A binder to this site on a bacterial putative pre-16S rRNA nuclease had to reconcile two kinds of chemistry. Leucine and phenylalanine side chains in a target loop offered nonpolar surface to cover, but among and beside them lay charged and polar groups, which are costly to bury without hydrogen-bonding partners. A series of nanobody mutants was ranked against this mixed surface. All structures and outcomes were computed, and no affinity measurement supported them.

The target sequence was: MQEYSRLVGIDVGIKRIGIAQTDLLKTFSSPVGTYSPEQVFARLEGIVSESKVQAFIVGWPLQPDGSEGDTATMVQSFIDRLSATFPTIPIHKVDERYSSNEAMGLMIDAGLKRKKRKQKESVDRIAAAIILQRYLEENHS

The starting nanobody sequence was: QLQLVESGGGLVQAGGSMRLSCAASRNIIKYGMGWHRQAPGKQRELVAKIGRGITFYADSVKGRFTISRDNTKNTVYLQMNSLKVEDTAVYYCYASSFDEGSVYWGQGTQVTVSS

This is the structural model for those sequences.
């Protein structure tokens, strides 16, 4: 039986939170937008009300040596609120150390070469999509 | 409306190869594409899917099947090598729109692998 549902990717930053989602067959990811902490839960509630969400995929900040970074407490606080707001939707953490770099490198290399200087800003806006794409590559749903 | 037409199916001996094609009625750049299959009495299952260049395969076909897309021809291909009797099924192409939240399916093409 086909399941029409999306995965939702989340990049939790200090000032801004990036959101991406997949298509209904989880073929690829695309950015939805970037939101303040005050705005993001309203947007997430809208996404959940418009289509079935199979899971939230949250980027987890690790240092190059595998230890947790300073922002891990902030991300955990976001996850706690996410779980409280959407108790029936699973939340999965994605280690960004290796797969995010590979996915980002692939998207940058396949992206527009003349836009490389703007890509730093574009990469920030699409970070959630990169996190989500890594999850798709590791989980053959 | 996007229409999808599969072709290339038929009868093949185990160990053989076959290539399926899926022609779309419009440009496919804004779509994720893929193949599912359904054997008699079983649920439809994912075979392979392709986004803008990144591919995914079901474990049962990984290493034997290759999905590719040619956006200039609005066509998606499934190259099937080392075919097994278990690969016998109706194969369905799909397109999944990112922007519209819609999914389109072809009518299917029969693949039969004889021992």
């Amino acid at each position: 039986m086909q399941e029409y549902s999306r995965l939702v990717g989340i990049d939790v930053g200090i000032k801004r939170i990036g959101i991406a989602q997949t298509d209904l067959l989880k073929t690829f990811s695309s950015p939805v937008g970037t939101y303040s902490p005050e705005q993001v839960f309203a947007r997430l509630e809208g996404i959940v009300s418009e289509s079935k969400v199979q899971a939230f995929i949250v980027g987890w900040p690790l240092q190059p040596d595998g230890s947790e970074g300073d922002t891990a407490t902030m991300v955990q606080s976001f996850i706690d609120r996410l779980s409280a707001t959407f108790p029936t939707i699973p939340i999965h953490k994605v280690d960004e150390r290796y797969s995010s770099n590979e996915a980002m490198g692939l998207m940058i290399d396949a992206g527009l070469k003349r836009k490389k200087r703007k890509q730093k800003e574009s990469v920030d806006r699409i970070a959630a999509a990169i996190i989500l794409q890594r999850y798709l590559e590791e989980n053959h749903s | 409306q996007l229409q999808l037409v599969e072709s290339g199916g038929g009868l093949v001996q185990a160990g053989g190869s076959m290539r399926l094609s899926c022609a779309a009625s419009r440009n496919i750049i804004k779509y994720g594409m893929g193949w599912h299959r359904q054997a008699p009495g079983k649920q439809r299952e994912l075979v392979a899917k392709i986004g803008r260049g990144i591919t995914f395969y079901a474990d049962s076909v990984k290493g034997r099947f290759t999905i590719s897309r040619d956006n200039t021809k609005n066509t998606v291909y499934l190259q099937m090598n080392s075919l097994k009797v278990e690969d016998t099924a109706v194969y369905y192409c799909y397109a999944s729109s990112f922007d519209e939240g819609s999914v389109y399916w072809g009518q299917g093409t029969q693949v039969t692998v004889s021992s």

Residues were numbered sequentially along each chain, without an antibody numbering scheme. In the starting model, binder Tyr94, Ser96 and Val103 of CDR3 and Trp105 of the framework gathered around target Leu25, while binder Phe98 lay against target Phe28 and Ser30. From CDR2, Lys49 hydrogen-bonded to the backbone of target Lys26, and Ile54 and Phe56 met target Gln133 and His140, respectively. Each mutant was built on the best design so far and compared with it.

The CDR3 mutation p.Gly101Asn was predicted to strengthen binding greatly and was carried forward. Glycine had only grazed target Arg6 and Leu24, whereas asparagine formed a hydrogen bond to Arg6, a donor well suited to an amide oxygen. The binder backbone also gained hydrogen bonds, from Phe98 to target Gln21 and from Glu100 to target Arg6, suggesting that replacing the flexible glycine helped to organize the loop.

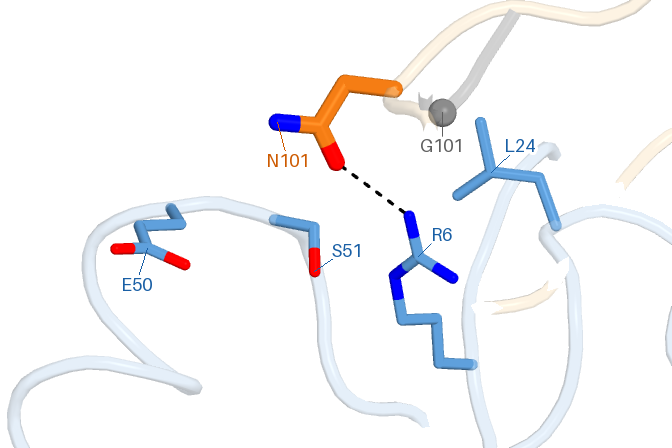
The p.Gly101Asn site, with the old residue in gray, the new side chain in orange, and target Arg6, Leu24, Glu50 and Ser51 in blue. Each close-up shows one of several predicted models, with close polar atoms joined by dashes; the text counts only contacts that most of the models share.

The mutant p.Arg52Phe/p.Val103Ile ranked far worse. In CDR2, Arg52 had rested against target Phe28, while binder Val103 had fitted against target Tyr4, Leu24 and Leu25. The mutant could not be placed reliably on the target, and the effect of losing the arginine could not be separated from that of enlarging the valine.

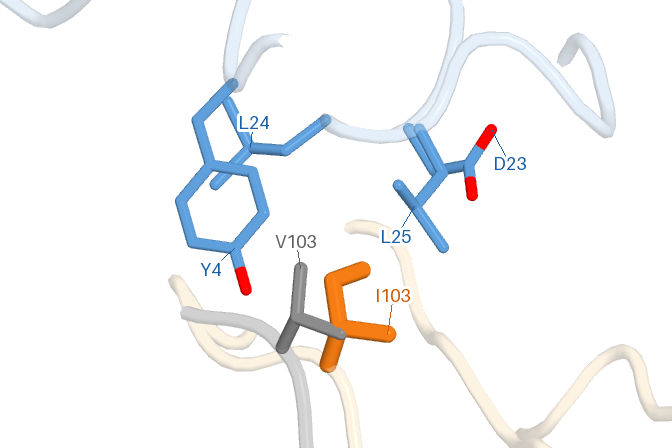
The p.Val103Ile site with target Tyr4, Asp23, Leu24 and Leu25.

With p.Ile50Tyr/p.Ser96Ala/p.Phe98Tyr, predicted binding was sharply reduced, and no dependable model of the complex emerged. Binder Ile50 had made marginal contact with target Thr27, Ser96 had hydrogen-bonded to target Asp23, and the Phe98 ring had covered target Gln21 and Ser30. Removing the serine hydroxyl plausibly deprived the carboxylate of a partner, although either new tyrosine could have contributed.

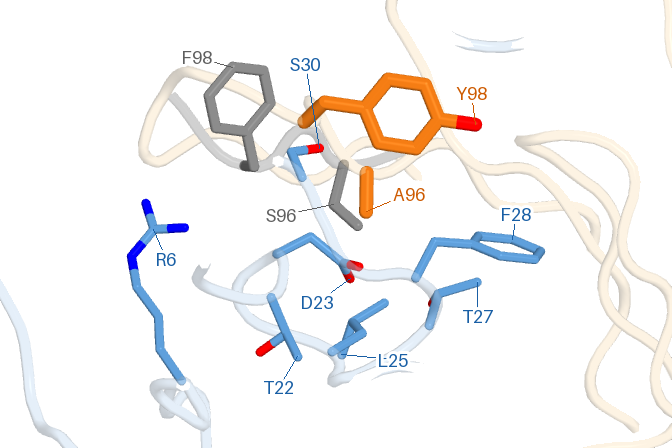
The p.Ser96Ala and p.Phe98Tyr sites with target residues including Arg6, Asp23, Phe28 and Ser30.

The CDR3 mutation p.Ser97Arg left predicted binding essentially unchanged and was not retained. Serine had lain at the fringe of target Arg6, Asp23, Leu24 and Phe28, and arginine only skimmed Arg6 and Asp23. The added positive charge thus found no salt bridge, despite the nearby acid.

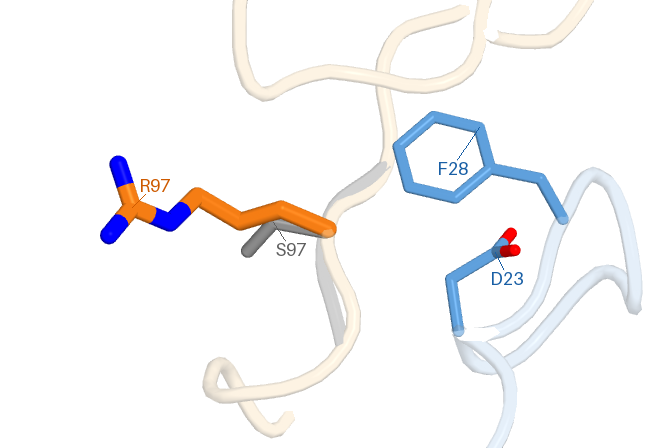
The p.Ser97Arg site with target Asp23 and Phe28.

The mutant p.Ser96Gly/p.Ser97Asp was expected to be a much weaker binder, and its position on the target was uncertain. Glycine lacked the hydroxyl that had bonded to target Asp23, while aspartate put a like charge at a position bordering that residue. Either could have been harmful, though the result agreed with the earlier mutant lacking Ser96.

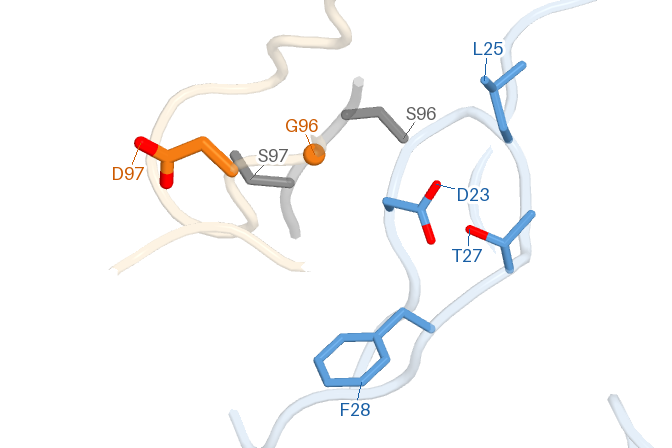
The p.Ser96Gly/p.Ser97Asp sites with target Asp23, Leu25, Thr27 and Phe28.

In CDR1, p.Met33Trp was expected to hurt binding. Both side chains made only glancing contact with target Thr27, so the interface did not explain the decline. The bulky indole may have been difficult to accommodate within the nanobody itself.

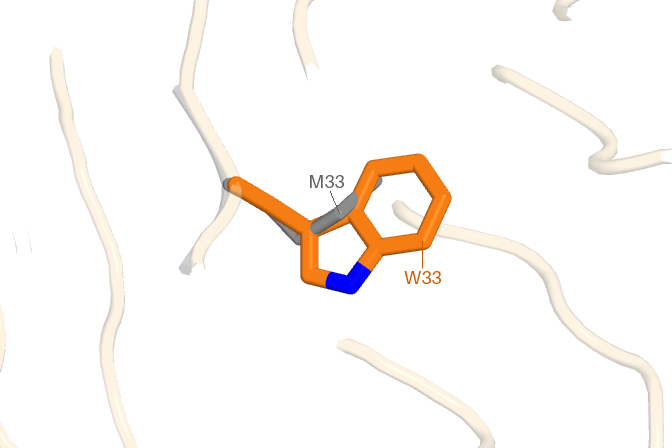
The p.Met33Trp site, with no target residue close enough to be drawn.

The charge reversal p.Arg52Glu was predicted to weaken binding greatly. Arginine had leaned on target Phe28, but glutamate kept no persistent contact with the target. This single mutation isolated the importance of position 52, probably because a flat, cationic guanidinium group suits an aromatic neighbour much better than a carboxylate does.

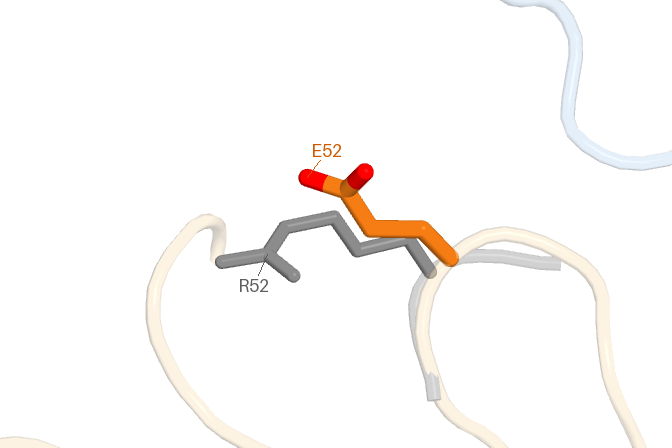
The p.Arg52Glu site, with the old binder laid onto the new pose and no target residue close enough to be drawn.

The CDR2 mutant p.Ile50Leu/p.Ile54Tyr ranked worse. Leucine, like isoleucine, scarcely reached target Thr27. Binder Ile54 had contacted target Gln133 and Glu137, whereas tyrosine retained only Glu137, and the hydrogen bond between the binder's Phe98 backbone and target Gln21 disappeared. The pair may therefore have shifted the nanobody enough to disturb CDR3.

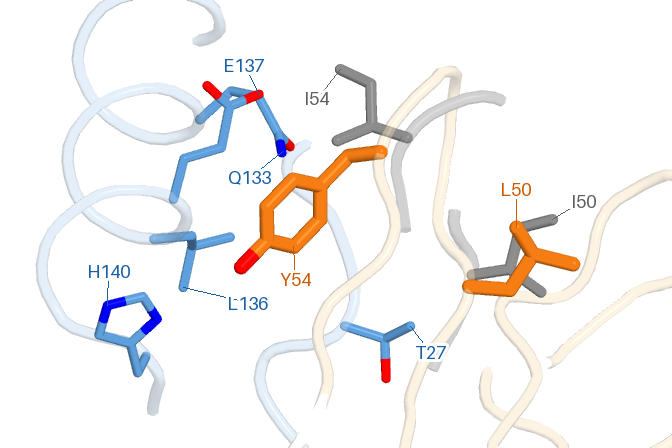
The p.Ile50Leu/p.Ile54Tyr sites with target Thr27, Gln133, Leu136, Glu137 and His140.

For p.Lys49Asn/p.Ile50Ala, predicted binding fell steeply, leaving no trustworthy bound arrangement. Binder Lys49 had hydrogen-bonded to the backbone of target Lys26 and lain along Thr27, which binder Ile50 only brushed. Asparagine was probably too short to reproduce the lysine's reach, but trimming Ile50 could also have loosened CDR2.

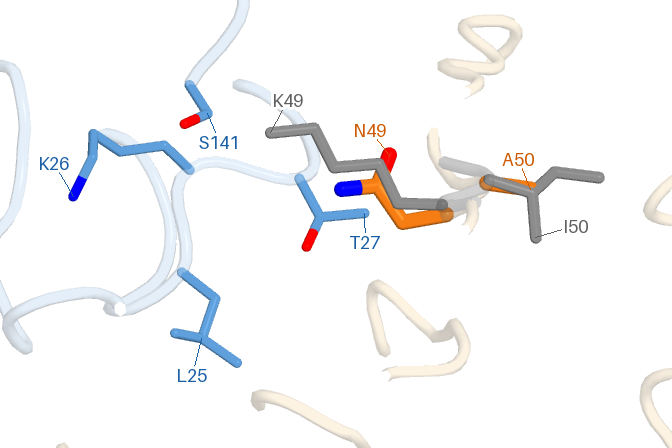
The p.Lys49Asn/p.Ile50Ala mutant laid onto the earlier design's pose, with target Leu25, Lys26, Thr27 and Ser141.

The combination p.Gly32Trp/p.Gly51Lys/p.Glu100Trp ranked far worse and gave no reliable complex. The glycines, in CDR1 and CDR2, had sat just within reach of target Thr27 and Phe28, and binder Glu100 had engaged target Arg6 through its backbone. Large side chains in place of the glycines may have crowded the target loop, although no individual mutation could be blamed.

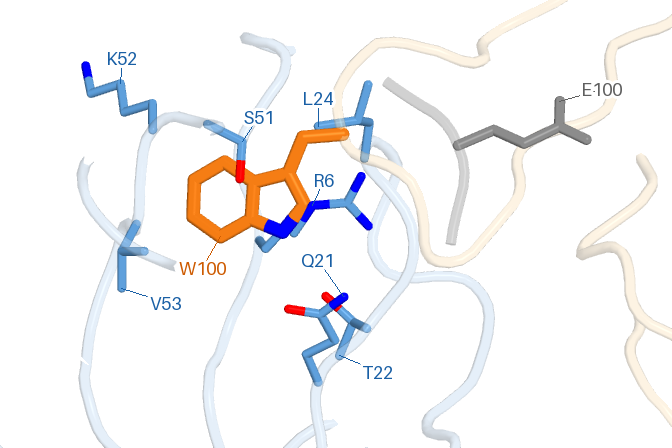
The p.Glu100Trp site, with the mutant laid onto the earlier design's pose beside target residues including Arg6, Gln21 and Leu24.

The mutation p.Arg52Tyr was expected to produce a much weaker binder. The arginine had contacted target Phe28, but the tyrosine mutant could not be positioned with confidence. Together with the phenylalanine and glutamate mutants, this suggested that neither an aromatic ring nor an acid could stand in for arginine's length, charge and hydrogen-bond donors.

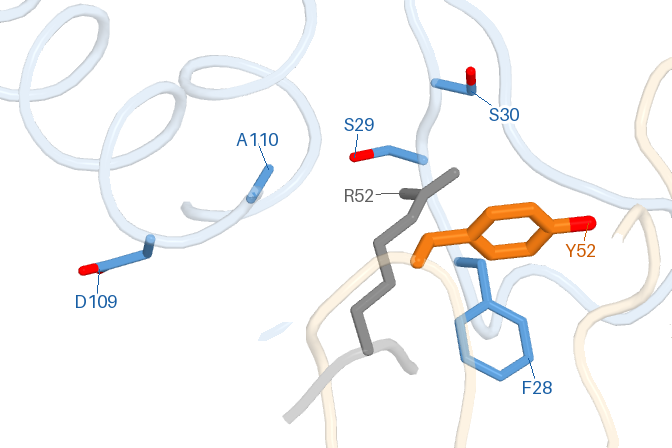
The p.Arg52Tyr site with target Phe28, Ser29, Ser30, Asp109 and Ala110.

In CDR3, p.Phe98Met/p.Asn101Gly reduced predicted binding. Methionine extended the packing at position 98 from target Gln21 and Ser30 to Thr22, Asp23 and Phe28 as well, but the backbone hydrogen bonds to target Arg6 and Gln21 were lost. So were the bonds to Arg6 from binder Asn101 and the Glu100 backbone. Broader packing apparently did not compensate for the loss of this polar network.

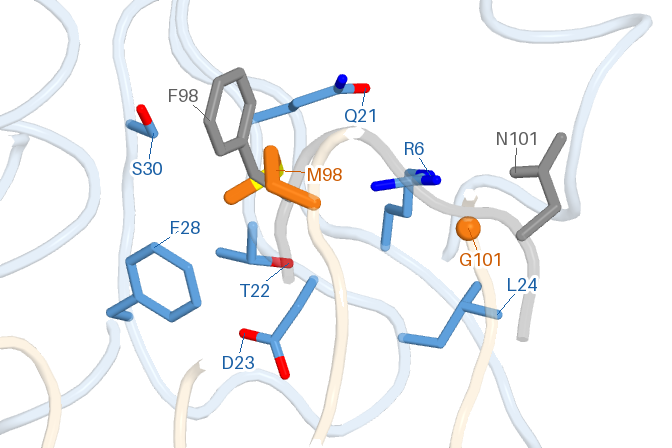
The p.Phe98Met/p.Asn101Gly sites with target residues including Arg6, Gln21, Asp23, Phe28 and Ser30.

The mutant p.Thr55Pro/p.Phe98Val ranked better and became the best design so far, retaining Asn101. Valine kept the backbone bond to target Arg6 and the packing with Gln21 and Ser30, and added contact with Asp23 and Phe28. The backbone bond to Gln21 was lost, as were the contacts of binder Ile54 with target Gln133 and Glu137. Neither threonine nor proline at CDR2 position 55 engaged the target steadily. Proline may have stiffened that loop, but these mixed changes did not clearly explain the gain.

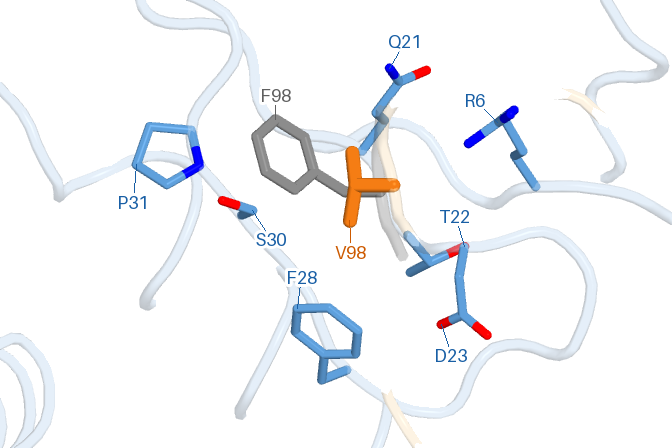
The p.Phe98Val site with target residues including Arg6, Gln21, Asp23, Phe28 and Ser30.

On this new background, p.Lys30Asp/p.Arg52Gly/p.Asn101Asp was predicted to weaken binding. CDR1 position 30 stayed peripheral to target Phe28, with aspartate also grazing Lys113 and Arg114. Binder Gly52 gave up the packing on Phe28 and merely brushed target Asp109 and Lys113. Binder Asp101 formed a salt bridge with target Arg6, replacing asparagine's hydrogen bonds to Arg6 and the backbone of target Glu50. Any benefit of that charge pair was perhaps outweighed by the removal of Arg52.

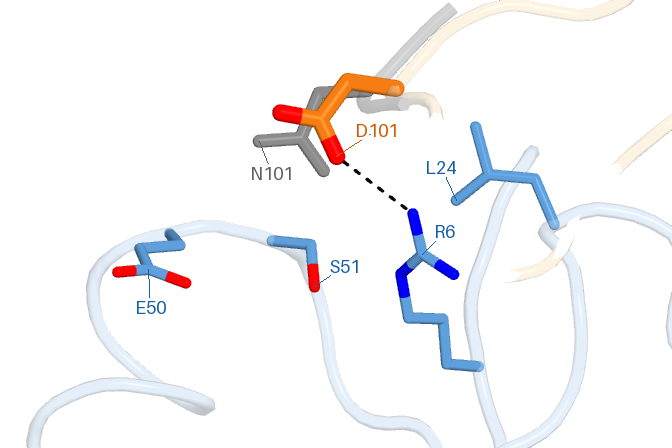
The p.Asn101Asp site with target Arg6, Leu24, Glu50 and Ser51.

The combination p.Gly51Asn/p.Phe56Leu/p.Glu100Arg was expected to hurt binding severely. Binder Asn51 made fuller contact with target Phe28 than glycine had, and position 56 exchanged target His140 for Glu137. Binder Arg100 had no lasting contact, the backbone bonds from positions 98 and 100 to target Arg6 vanished, and Asn101 lost its bond to the target's Glu50 backbone. Repulsion between the new arginine and Arg6 was one plausible cause.

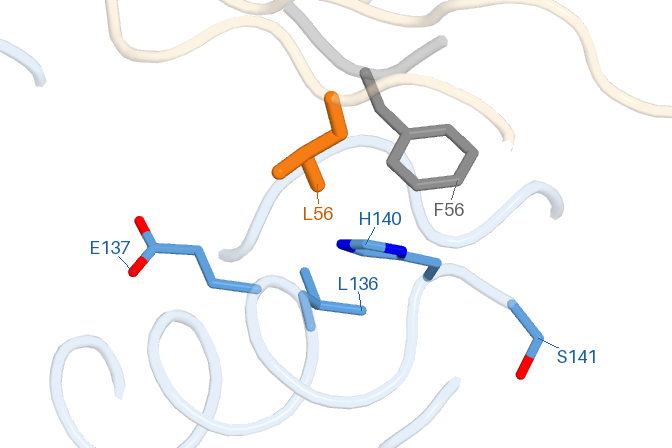
The p.Phe56Leu site with target Leu136, Glu137, His140 and Ser141.

With p.Val103Leu, the design ranked worse. Valine had nestled against target Tyr4, Leu24 and Leu25, whereas leucine lost Leu24, and the binder's Glu100 backbone no longer bonded to target Arg6. This patch seemed to select for valine's compact shape as well as its hydrophobicity, a reading compatible with the earlier isoleucine-containing mutant.

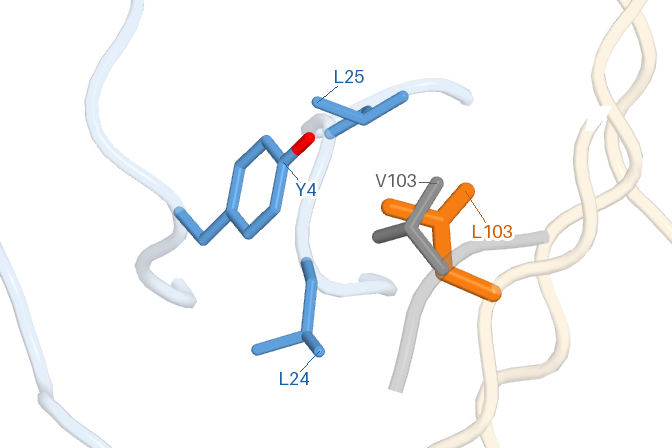
The p.Val103Leu site with target Tyr4, Leu24 and Leu25.

For p.Gly53Arg/p.Val98Trp/p.Ser102Trp, predicted binding was improved, and all three mutations were kept. Where CDR2 Gly53 had made no stable contact, arginine formed a salt bridge with Asp109 and a hydrogen bond to the backbone of Gly105, both in a target helix. Binder Trp98 traded target Asp23 and Phe28 for Val32, kept its other contacts and regained the backbone bond to Gln21. Binder Trp102, like serine, hardly reached target Leu24. Elsewhere, framework His36 and Gln43 met target Gln2 and Met1, respectively, and binder Lys49 bonded to the target's Leu25 backbone, while Asn101 lost its bond to target Glu50. The new charge pair and the indole's coverage of the target strands were both plausible contributors, but neither was tested alone.

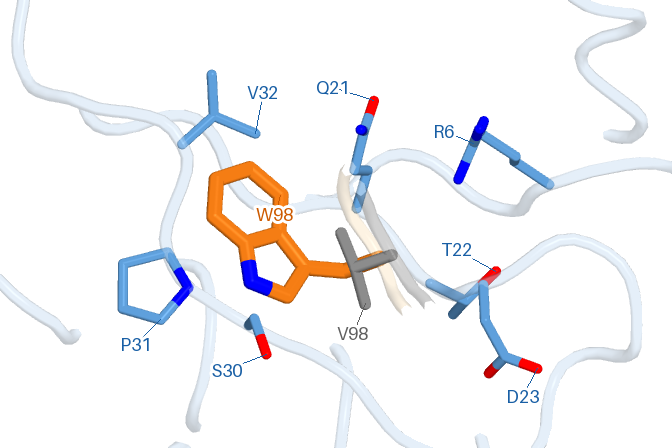
The p.Val98Trp site with target residues including Arg6, Gln21, Ser30 and Val32.

The best design overall carried p.Gly53Arg/p.Thr55Pro/p.Phe98Trp/p.Gly101Asn/p.Ser102Trp relative to the start. It ranked far better than the starting nanobody, and its interface was predicted with confidence.

Its sequence was: QLQLVESGGGLVQAGGSMRLSCAASRNIIKYGMGWHRQAPGKQRELVAKIGRRIPFYADSVKGRFTISRDNTKNTVYLQMNSLKVEDTAVYYCYASSWDENWVYWGQGTQVTVSS

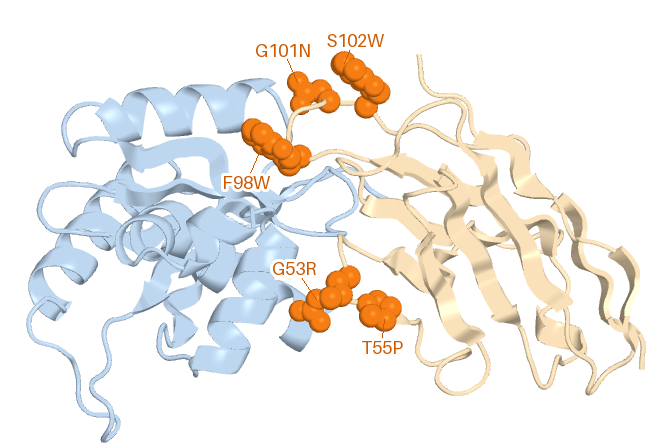
The whole final complex, with the target in pale blue, the binder in pale orange, and side chains that differ from the start as orange spheres.

Taken together, the predictions favored a binder that covered the target's nonpolar loop residues while pairing the polar groups around them. Binder Tyr94, Trp105 and a compact Val103 enclosed target Leu25, the small hydroxyl side chain of Ser96 served target Asp23, and the long Lys49 reached the loop's backbone. Target Arg6 was engaged by an acceptor, Asn101, together with the CDR3 backbone at positions 98 and 100. Arginine was preferred at binder position 52, where in the final model it lay against target Phe28 and hydrogen-bonded to Ser30 and the backbones of Ser29 and Asp109. A hydrophobic valine or tryptophan at binder position 98, proline at 55 and an arginine at 53 facing target Asp109 were favored as parts of combinations.

The predictions disfavored aromatic or acidic replacements for binder Arg52, leucine at 103, tryptophan at 33 and glycine at 101. On the less direct evidence of combined mutations, they also argued against removing the Ser96 hydroxyl, shortening Lys49, enlarging Gly32 or Gly51, or placing a positive charge at position 100 beside target Arg6.